# Antibody variants against a Methylobacter LTXXQ motif protein

The binder covers a surface built from two separate stretches of the target, each a loop leading into a helix, where hydrophobic side chains mix with polar and charged groups. The target is an LTXXQ motif family protein from Methylobacter, and the binder is an antibody Fv. All structures and binding effects described here are computed, not measured.

Target sequence: MRTSKLATALFLSLFIPIANAEDMAFLLNSTPTERAASQTRFMKTKLNLSQDEVTKIQEINREYAEKIEPVLKGSGISFLKMRDIKAILEQKDDALRSVLTPGQFDVYTNAKDELKQTLQQDLEHRSPL

Starting antibody: VH: QVQLQESGPGLVKPSETLSLTCTVSGFSISSNQWHWVRQAPGKGLEWLGVINSSGRTNYNTPFTSRLTISVDTSKNQFSLKLSSVTAADTAVYYCARNGDDVLDHWGQGTLVTVSS VL: EIVLTQSPDFQSVTPKEKVTITCRASQSNTKFLHWYQQKPDQSPKLLIKHASTLESGIPSRFSGSGSGTDFTLTINSLEAEDAATYYCQQSLFFPVTFGQGTKLEIK

Folding the sequences together gives this model.
Amino acid sequence: MRTSKLATALFLSLFIPIANAEDMAFLLNSTPTERAASQTRFMKTKLNLSQDEVTKIQEINREYAEKIEPVLKGSGISFLKMRDIKAILEQKDDALRSVLTPGQFDVYTNAKDELKQTLQQDLEHRSPL
Amino acid sequence: QVQLQESGPGLVKPSETLSLTCTVSGFSISSNQWHWVRQAPGKGLEWLGVINSSGRTNYNTPFTSRLTISVDTSKNQFSLKLSSVTAADTAVYYCARNGDDVLDHWGQGTLVTVSS
Amino acid sequence: EIVLTQSPDFQSVTPKEKVTITCRASQSNTKFLHWYQQKPDQSPKLLIKHASTLESGIPSRFSGSGSGTDFTLTINSLEAEDAATYYCQQSLFFPVTFGQGTKLEIK
Repeated sequence: MRTSKLATALFLSLFIPIANAEDMAFLLNSTPTERAASQTRFMKTKLNLSQDEVTKIQEINREYAEKIEPVLKGSGISFLKMRDIKAILEQKDDALRSVLTPGQFDVYTNAKDELKQTLQQDLEHRSPL
Repeated sequence: QVQLQESGPGLVKPSETLSLTCTVSGFSISSNQWHWVRQAPGKGLEWLGVINSSGRTNYNTPFTSRLTISVDTSKNQFSLKLSSVTAADTAVYYCARNGDDVLDHWGQGTLVTVSS
Repeated sequence: EIVLTQSPDFQSVTPKEKVTITCRASQSNTKFLHWYQQKPDQSPKLLIKHASTLESGIPSRFSGSGSGTDFTLTINSLEAEDAATYYCQQSLFFPVTFGQGTKLEIK
């Protein structure tokens, strides 16, 4: 769907942005367990998750953090890795949509930049590669 | 041990198709990714594209309408076709193997001249 | 696309001296920046990968440093055989790009 300039800026990003060199360095210097734990903590508060919802979200965050690892740690060209990781994160959003209410999913979608920043702050000072 | 060798015609007429083959020895072509890079006389390096082990390609933007990269696993070769060439396509053409974000093995290069 | 700007374009150098070549990326590449040497009429040869890791078989007089946007290739105690053109390269962002090259000549 073609979008207006205003709508494009706010709502077409349906996954955690992986847009720059620092994003790749961050992924290489963190573990899937660390990323999943931080993501779940952020989402619990931001989306006001019940305990049953936390359990489901925790598993989704763990599963997709693990799916990224073979792409990230494998051989290959970084821009292709970034593209493949973006595709995996798009699949993650589909899984989250099946567990979250439409209202919770909308909040999650609008908070992706904040989530990315929080995740990076939580795990800052890991050695870069 | 890994060696790459470009082959093909060194002279191509304008508007025709430039066609090159890279023969890989000492390594299975199906186990890696393979690049084409060119260098116009006296100029810098220009990346053309890459083909992965499944046959998927990524082409540099100016070449998307004219460039085809393909692989022949039975011959351990990959190839380049560049259609509708002009004098601007005169260059030394290199094939190269992908290392971790680098081009770790290069062929010798072959000069292709586009001239009537 | 990422523009890699090398400096200088050309340098005439004396053997045994220290030579420094810079590469500036148009946006941060962190450590995903690589260096190649190309001697006249030869194909490029990988020297340094990921800013600072020396490729196997490359003399220890070559070193690399930098992170972010500013990167440096250093040749400590230049040898006559080091006369060549040097290129930086990145593959973090599509498409693969090279710097314009730095030509080193002896004298």

H: and L: mark the antibody's heavy and light chains, and unprefixed residues belong to the target. Numbering runs sequentially along each chain. Each design is made from, and compared with, the incumbent, meaning the best design so far.

## Design 1

What follows from changing H:Gln33 to Arg, L:Phe32 to Leu and L:Ser91 to Phe?

Prediction: The design is inferior by the score. In the incumbent, H:Gln33 in CDR-H1 skims the loop around Gly76, L:Phe32 in CDR-L1 rests against Met24 and Leu28, and L:Ser91 in CDR-L3 shares a backbone hydrogen bond with Phe79. Added bulk or a lost aromatic ring may spoil this fit, but the variant cannot be placed reliably.

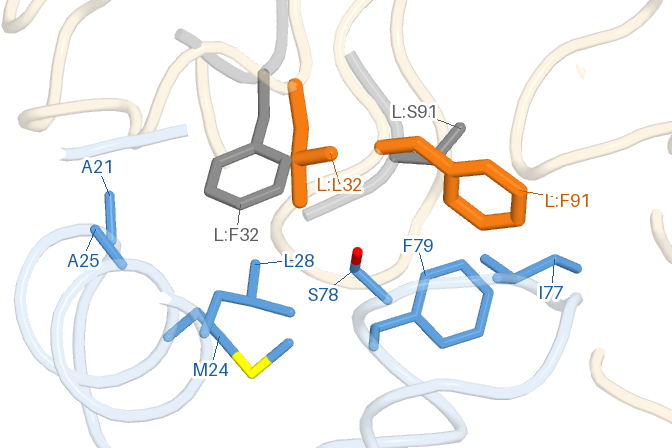
L:Phe32 to Leu and L:Ser91 to Phe are overlaid on the incumbent's pose, with old side chains gray, new ones orange and target residues, including Met24, Leu28 and Phe79, blue. Dashes in these pictures mark polar contacts in a single prediction; some don't hold up in repeat predictions, and the text doesn't count them.

## Design 2

How does H:Asn58 to Val, in CDR-H2, fare?

Prediction: It is predicted to impair binding. The asparagine only grazes Leu80 and Arg83, and the valine's placement is uncertain, so the contacts do not explain the result.

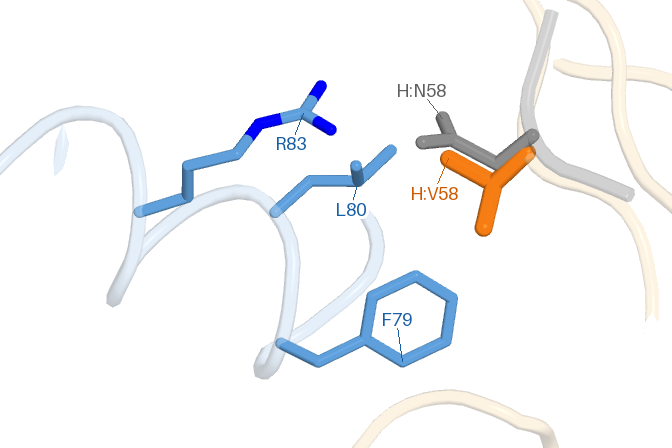
H:Asn58 to Val appears on the incumbent's pose beside Phe79, Leu80 and Arg83.

## Design 3

What is the effect of H:Asn98 to Trp, L:Phe93 to Lys and L:Phe94 to Gly?

Prediction: The combination is predicted to be harmful. H:Asn98 in CDR-H3 lies against Ile77, while the CDR-L3 rings of L:Phe93 and L:Phe94 meet Asn20 and Phe79, respectively. No dependable complex emerges, so crowding by tryptophan and loss of aromatic surface are only possible causes.

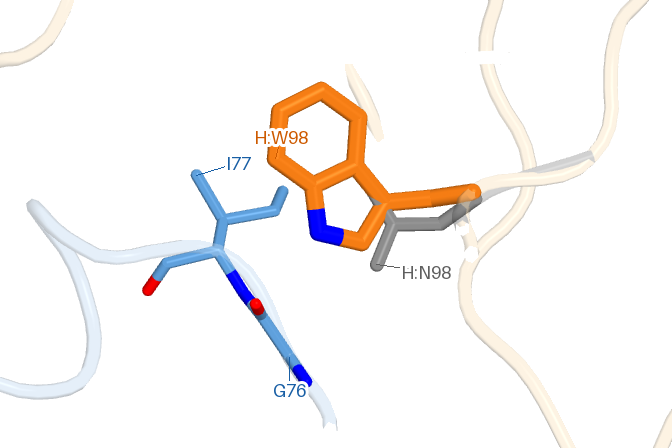
H:Asn98 to Trp is set on the incumbent's pose near Gly76 and Ile77.

## Design 4

What about H:Asp101 to Ser, L:Asn29 to Val and L:Phe93 to Ser?

Prediction: By the score, this variant is inferior. H:Asp101 in CDR-H3 hydrogen-bonds to the backbone and side chain of Ser78, L:Asn29 in CDR-L1 brushes Ala21, and L:Phe93 contacts Asn20. The new arrangement is unresolved, and no single change can be blamed.

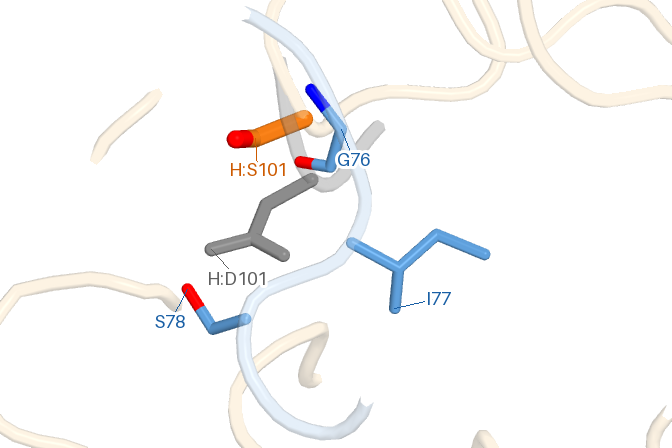
H:Asp101 to Ser is overlaid on the incumbent's pose with Gly76, Ile77 and Ser78.

## Design 5

What does L:Phe93 to Leu do alone?

Prediction: This change is predicted to impair binding. Leucine stays hydrophobic but lacks the flat ring that lies against Asn20. That shape may matter, although there is no trustworthy model of the new contacts.

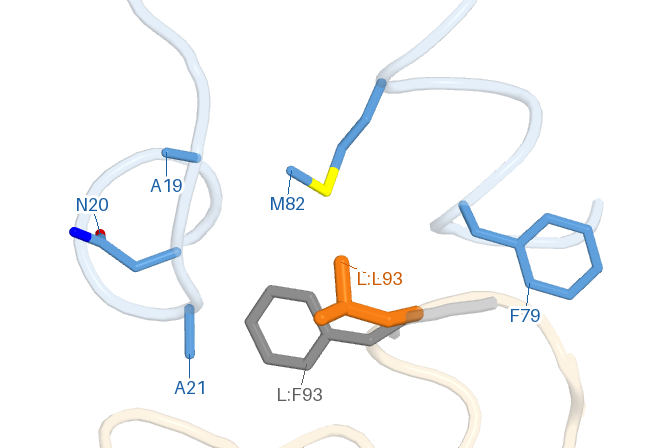
L:Phe93 to Leu appears on the incumbent's pose near Asn20, Ala21 and Met82.

## Design 6

How do H:Gln33 to Asn, L:Ser91 to Asn and L:Pro95 to His perform together?

Prediction: They are predicted to be harmful. H:Gln33 has only light contacts, L:Ser91 bonds to Phe79 through its backbone, and L:Pro95 has no lasting contact. Replacing the serine or proline could reshape CDR-L3, though the variant's placement is too doubtful to tell.

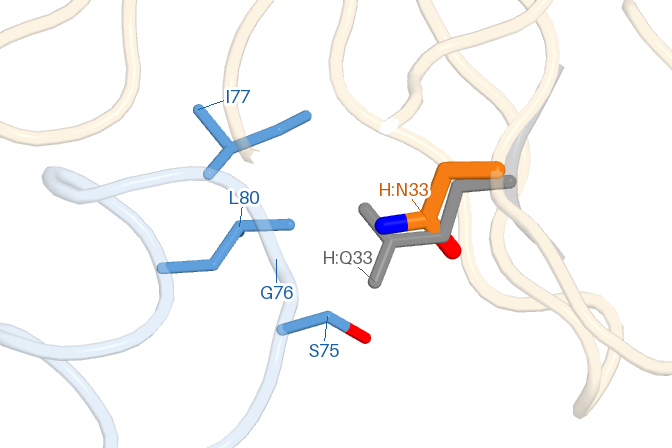
H:Gln33 to Asn is set on the incumbent's pose beside Ser75, Gly76, Ile77 and Leu80.

## Design 7

What happens with H:Asp101 to Trp and L:Leu92 to His?

Prediction: The pair is inferior by the score. Tryptophan cannot accept the hydrogen bonds that aspartate takes from Ser78. Polar histidine may also suit Ala21, Met24 and Met82 less well than the CDR-L3 leucine does. Both are inferences, since the new binding geometry is uncertain.

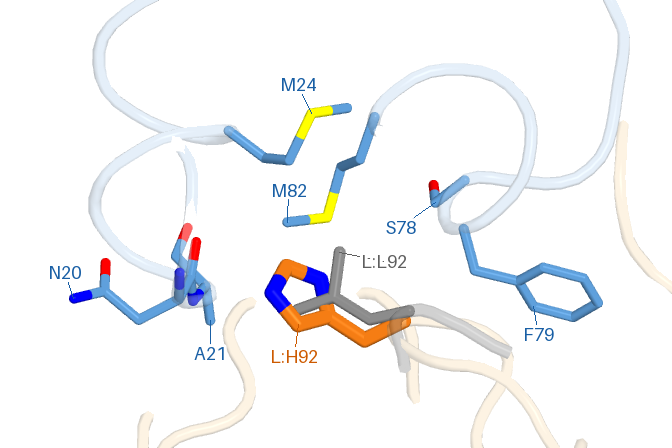
L:Leu92 to His appears on the incumbent's pose among Ala21, Met24, Ser78 and Met82.

## Design 8

How does L:Thr30 to Tyr, in CDR-L1, compare?

Prediction: It is predicted to improve binding greatly and becomes the incumbent. Threonine contacts Ala21 and Glu22, whereas tyrosine lies across Ala21 and Ala25 and hydrogen-bonds to Asn29. The small alanines probably leave room for a ring against the helix, with its hydroxyl reaching a polar partner farther along. Elsewhere, L:Ser91 gains contact with Ile77 as H:Asn98 loses it, and L:Leu92 leaves Met24.

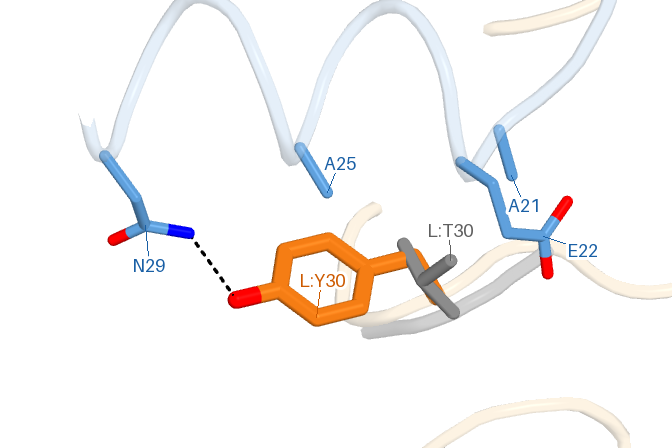
L:Thr30 to Tyr is shown with Ala21, Glu22, Ala25 and Asn29.

## Design 9

What comes of changing H:Asp101 to Gly?

Prediction: The result is far inferior by the score. The aspartate hydrogen-bonds to Ser78 and, in this incumbent, also pairs its backbone with that of Gly76. Glycine offers Ser78 no side chain and may loosen CDR-H3, though the variant yields no reliable complex to inspect.

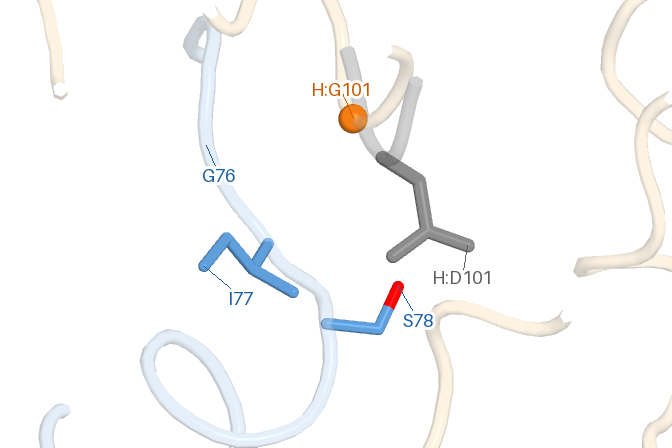
H:Asp101 to Gly is overlaid on the incumbent's pose near Gly76, Ile77 and Ser78.

## Design 10

Where do H:Asp101 to Asn and L:Tyr30 to Leu lead?

Prediction: Together they are predicted to be very harmful. Asparagine keeps roughly the same size beside Ser78 but drops the charge. Leucine lacks both the ring that covers Ala21 and Ala25 and the hydroxyl that meets Asn29. Either loss could be responsible, and the new contacts cannot be assigned.

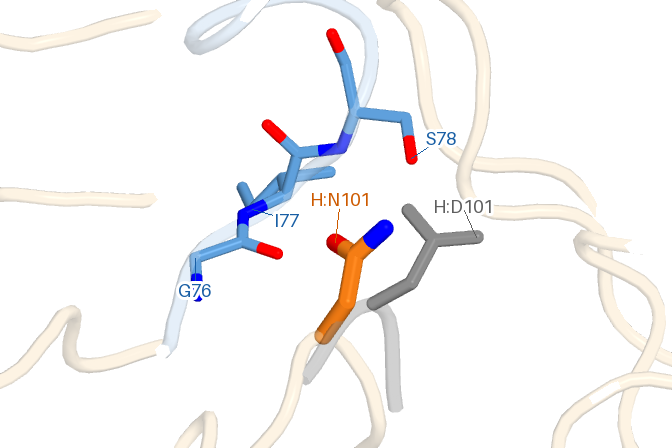
H:Asp101 to Asn is set on the incumbent's pose with Gly76, Ile77 and Ser78.

## Design 11

What results from H:Asn58 to Val, H:Gly99 to Ser and L:Phe94 to Ala?

Prediction: The design is superior by the score, and all three changes carry forward. H:Val58 settles against Phe79, which asparagine only brushes, while L:Ala94 keeps its own contact there. In CDR-H3, H:Ser99 gives up glycine's backbone bond to Gly76 and skims Ser75, while H:Asp100 trades a salt bridge with Lys81 for a backbone bond to Ser75.

Valine alone is unfavorable in design 2, so its surroundings may matter. Perhaps the smaller L:Ala94 lets it reach Phe79, but no change is isolated here.

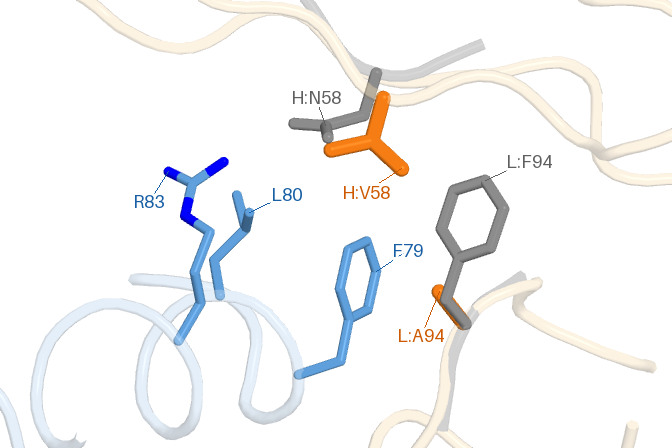
H:Asn58 to Val and L:Phe94 to Ala are shown with Phe79, Leu80 and Arg83.

## Design 12

How do H:Asn52 to Thr and L:Asn29 to Val fare?

Prediction: They are predicted to improve binding, and both join the incumbent. H:Thr52 in CDR-H2 grazes Leu80, where asparagine makes no lasting contact, and L:Val29 stays at the fringe of Ala21. These faint contacts explain little. A close approach between the positive charges of H:Arg56 and Arg83 disappears, which may contribute.

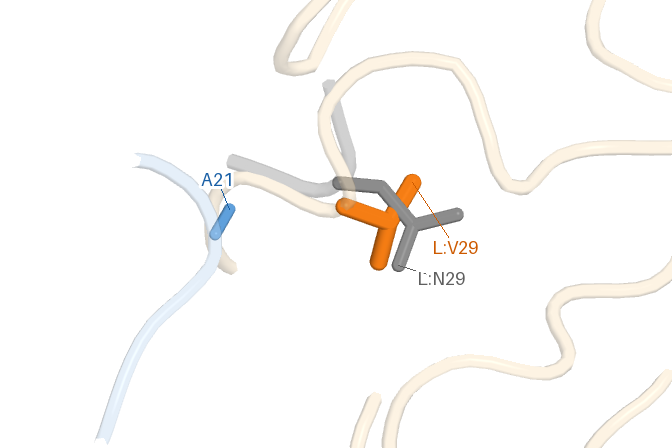
L:Asn29 to Val is shown beside Ala21.

## Design 13

What is the effect of H:Asp101 to Ser, L:Leu92 to Asn and L:Ala94 to Gly?

Prediction: This set is predicted to impair binding severely. H:Ser101 still hydrogen-bonds to Ser78, but L:Asn92 loses leucine's close fit with Ala21, Met24 and Met82, and L:Gly94 scarcely reaches Phe79. L:Tyr30 also shifts from Ala25, Leu28 and Asn29 toward Ile18 and Ala19. Lost hydrophobic contact is a plausible cause, although the aspartate's removal may count too.

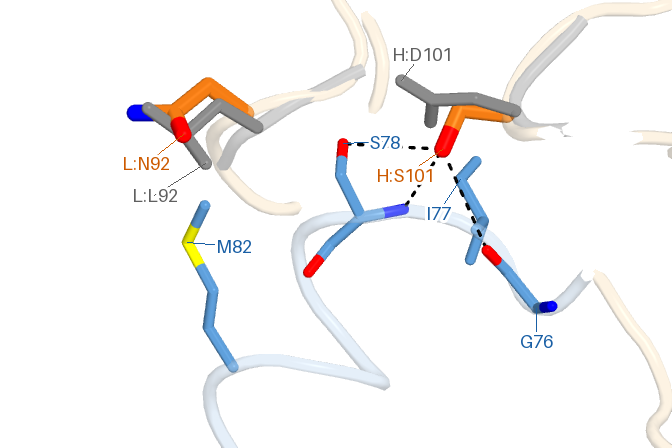
H:Asp101 to Ser and L:Leu92 to Asn appear near Gly76, Ser78 and Met82, with the incumbent laid onto the new pose.

## Design 14

What does H:Gln33 to Asn do alone?

Prediction: It is predicted to be harmless, scoring about level, and the incumbent stays. Glutamine here touches Gly76 and hydrogen-bonds to the Ile77 backbone, while the shorter asparagine only skims them. New contacts from H:Asp101 to the same residues may compensate.

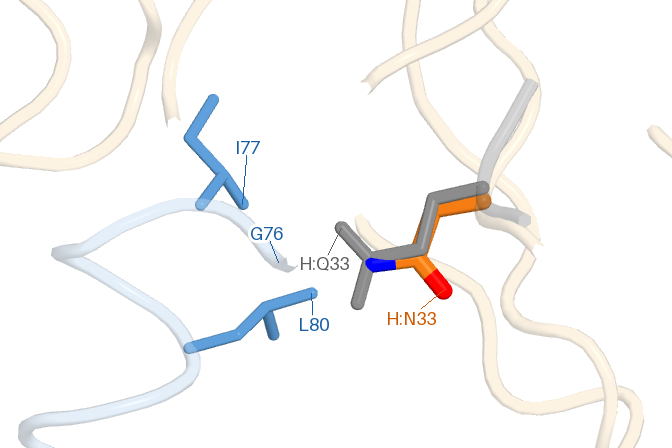
H:Gln33 to Asn is shown with Gly76, Ile77 and Leu80.

## Design 15

What about H:Ser99 to Leu and L:Leu92 to Val?

Prediction: The score is essentially unchanged, and neither change is kept. H:Leu99, like serine, only brushes Ser75. L:Val92 retains Ala21 and exchanges Met24 and Met82 for Ser78, suggesting that a smaller hydrophobic residue can serve. L:Tyr30 gains Ala21 but loses Leu28 and its bond to Asn29, perhaps offset by a new hydrogen bond from L:Ser28 to Glu22.

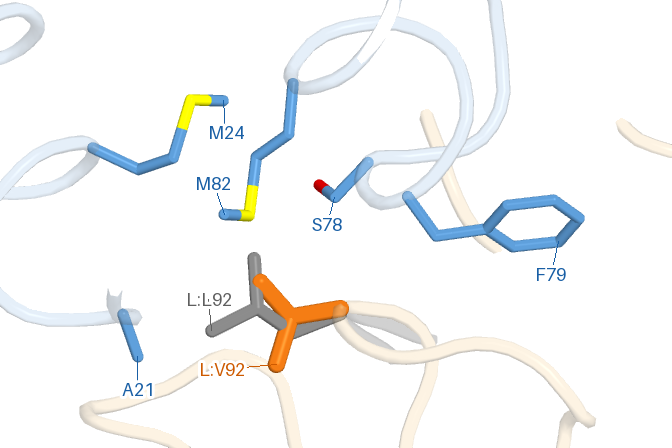
L:Leu92 to Val is shown among Ala21, Met24, Ser78 and Met82.

## Design 16

How do H:Gln33 to Arg and L:Phe93 to Tyr compare with the incumbent?

Prediction: By the score, the design is far inferior. H:Arg33 hydrogen-bonds to Ser75 instead of Ile77, and L:Tyr93 leaves Asn20 and Met82 to bond with the Ala21 backbone. Meanwhile H:Asp100 loses its backbone bond to Ser75, and L:Tyr30 parts from Leu28 and Asn29. The new polar contacts may displace better ones, though a similar L:Tyr30 shift is tolerated in design 15.

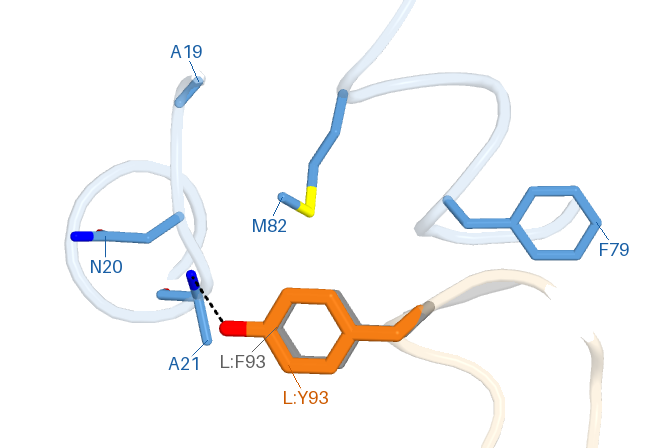
L:Phe93 to Tyr is shown near Asn20, Ala21, Phe79 and Met82.

## The best design and what the target favors

Design 12 is the best overall, far superior to the start by the score and with a confidently modelled interface. It carries H:Thr52, H:Val58, H:Ser99, L:Val29, L:Tyr30 and L:Ala94.

Final antibody: VH: QVQLQESGPGLVKPSETLSLTCTVSGFSISSNQWHWVRQAPGKGLEWLGVITSSGRTVYNTPFTSRLTISVDTSKNQFSLKLSSVTAADTAVYYCARNSDDVLDHWGQGTLVTVSS VL: EIVLTQSPDFQSVTPKEKVTITCRASQSVYKFLHWYQQKPDQSPKLLIKHASTLESGIPSRFSGSGSGTDFTLTINSLEAEDAATYYCQQSLFAPVTFGQGTKLEIK

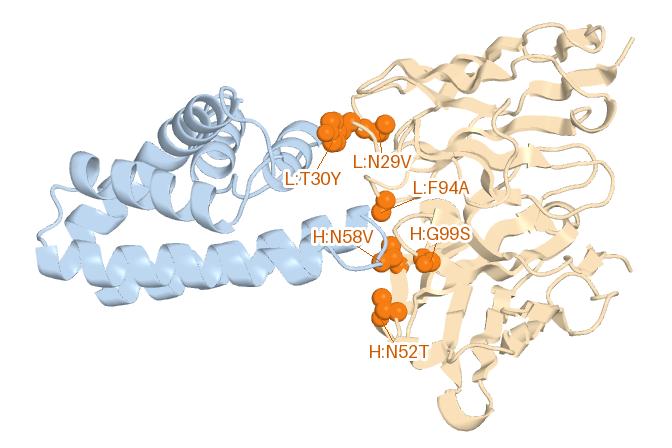
The whole final complex shows the target in pale blue, the binder in pale orange and the side chains that differ from the start as orange spheres.

Along the helix from Ala21 to Asn29, the predictions favor aromatic cover. L:Tyr30 gives the clearest gain, and L:Phe32 lies beside it against Met24 and Leu28. Near Asn20, Ala21 and Met82, they favor an aliphatic side chain such as L:Leu92 and the plain ring of L:Phe93.

Phe79 sits among H:Trp47, H:Val58, L:Ala94 and L:Val96, with its backbone bonded to L:Ser91. This nonpolar lining is favored as a combination. The stretch from Ser75 to Ser78 calls for polar partners, above all H:Asp101, supported by H:Asn98 and the backbone of H:Asp100. H:Gln33 can give way to a shorter amide, and at the edge H:Arg56 forms a salt bridge with Asp84.

The predictions argue against removing the H:Asp101 side chain or the L:Phe93 ring. More tentatively, because these changes appear only alongside others, they disfavor polar replacements for L:Leu92, larger residues in place of L:Ser91, glycine in place of L:Ala94 and arginine in place of H:Gln33.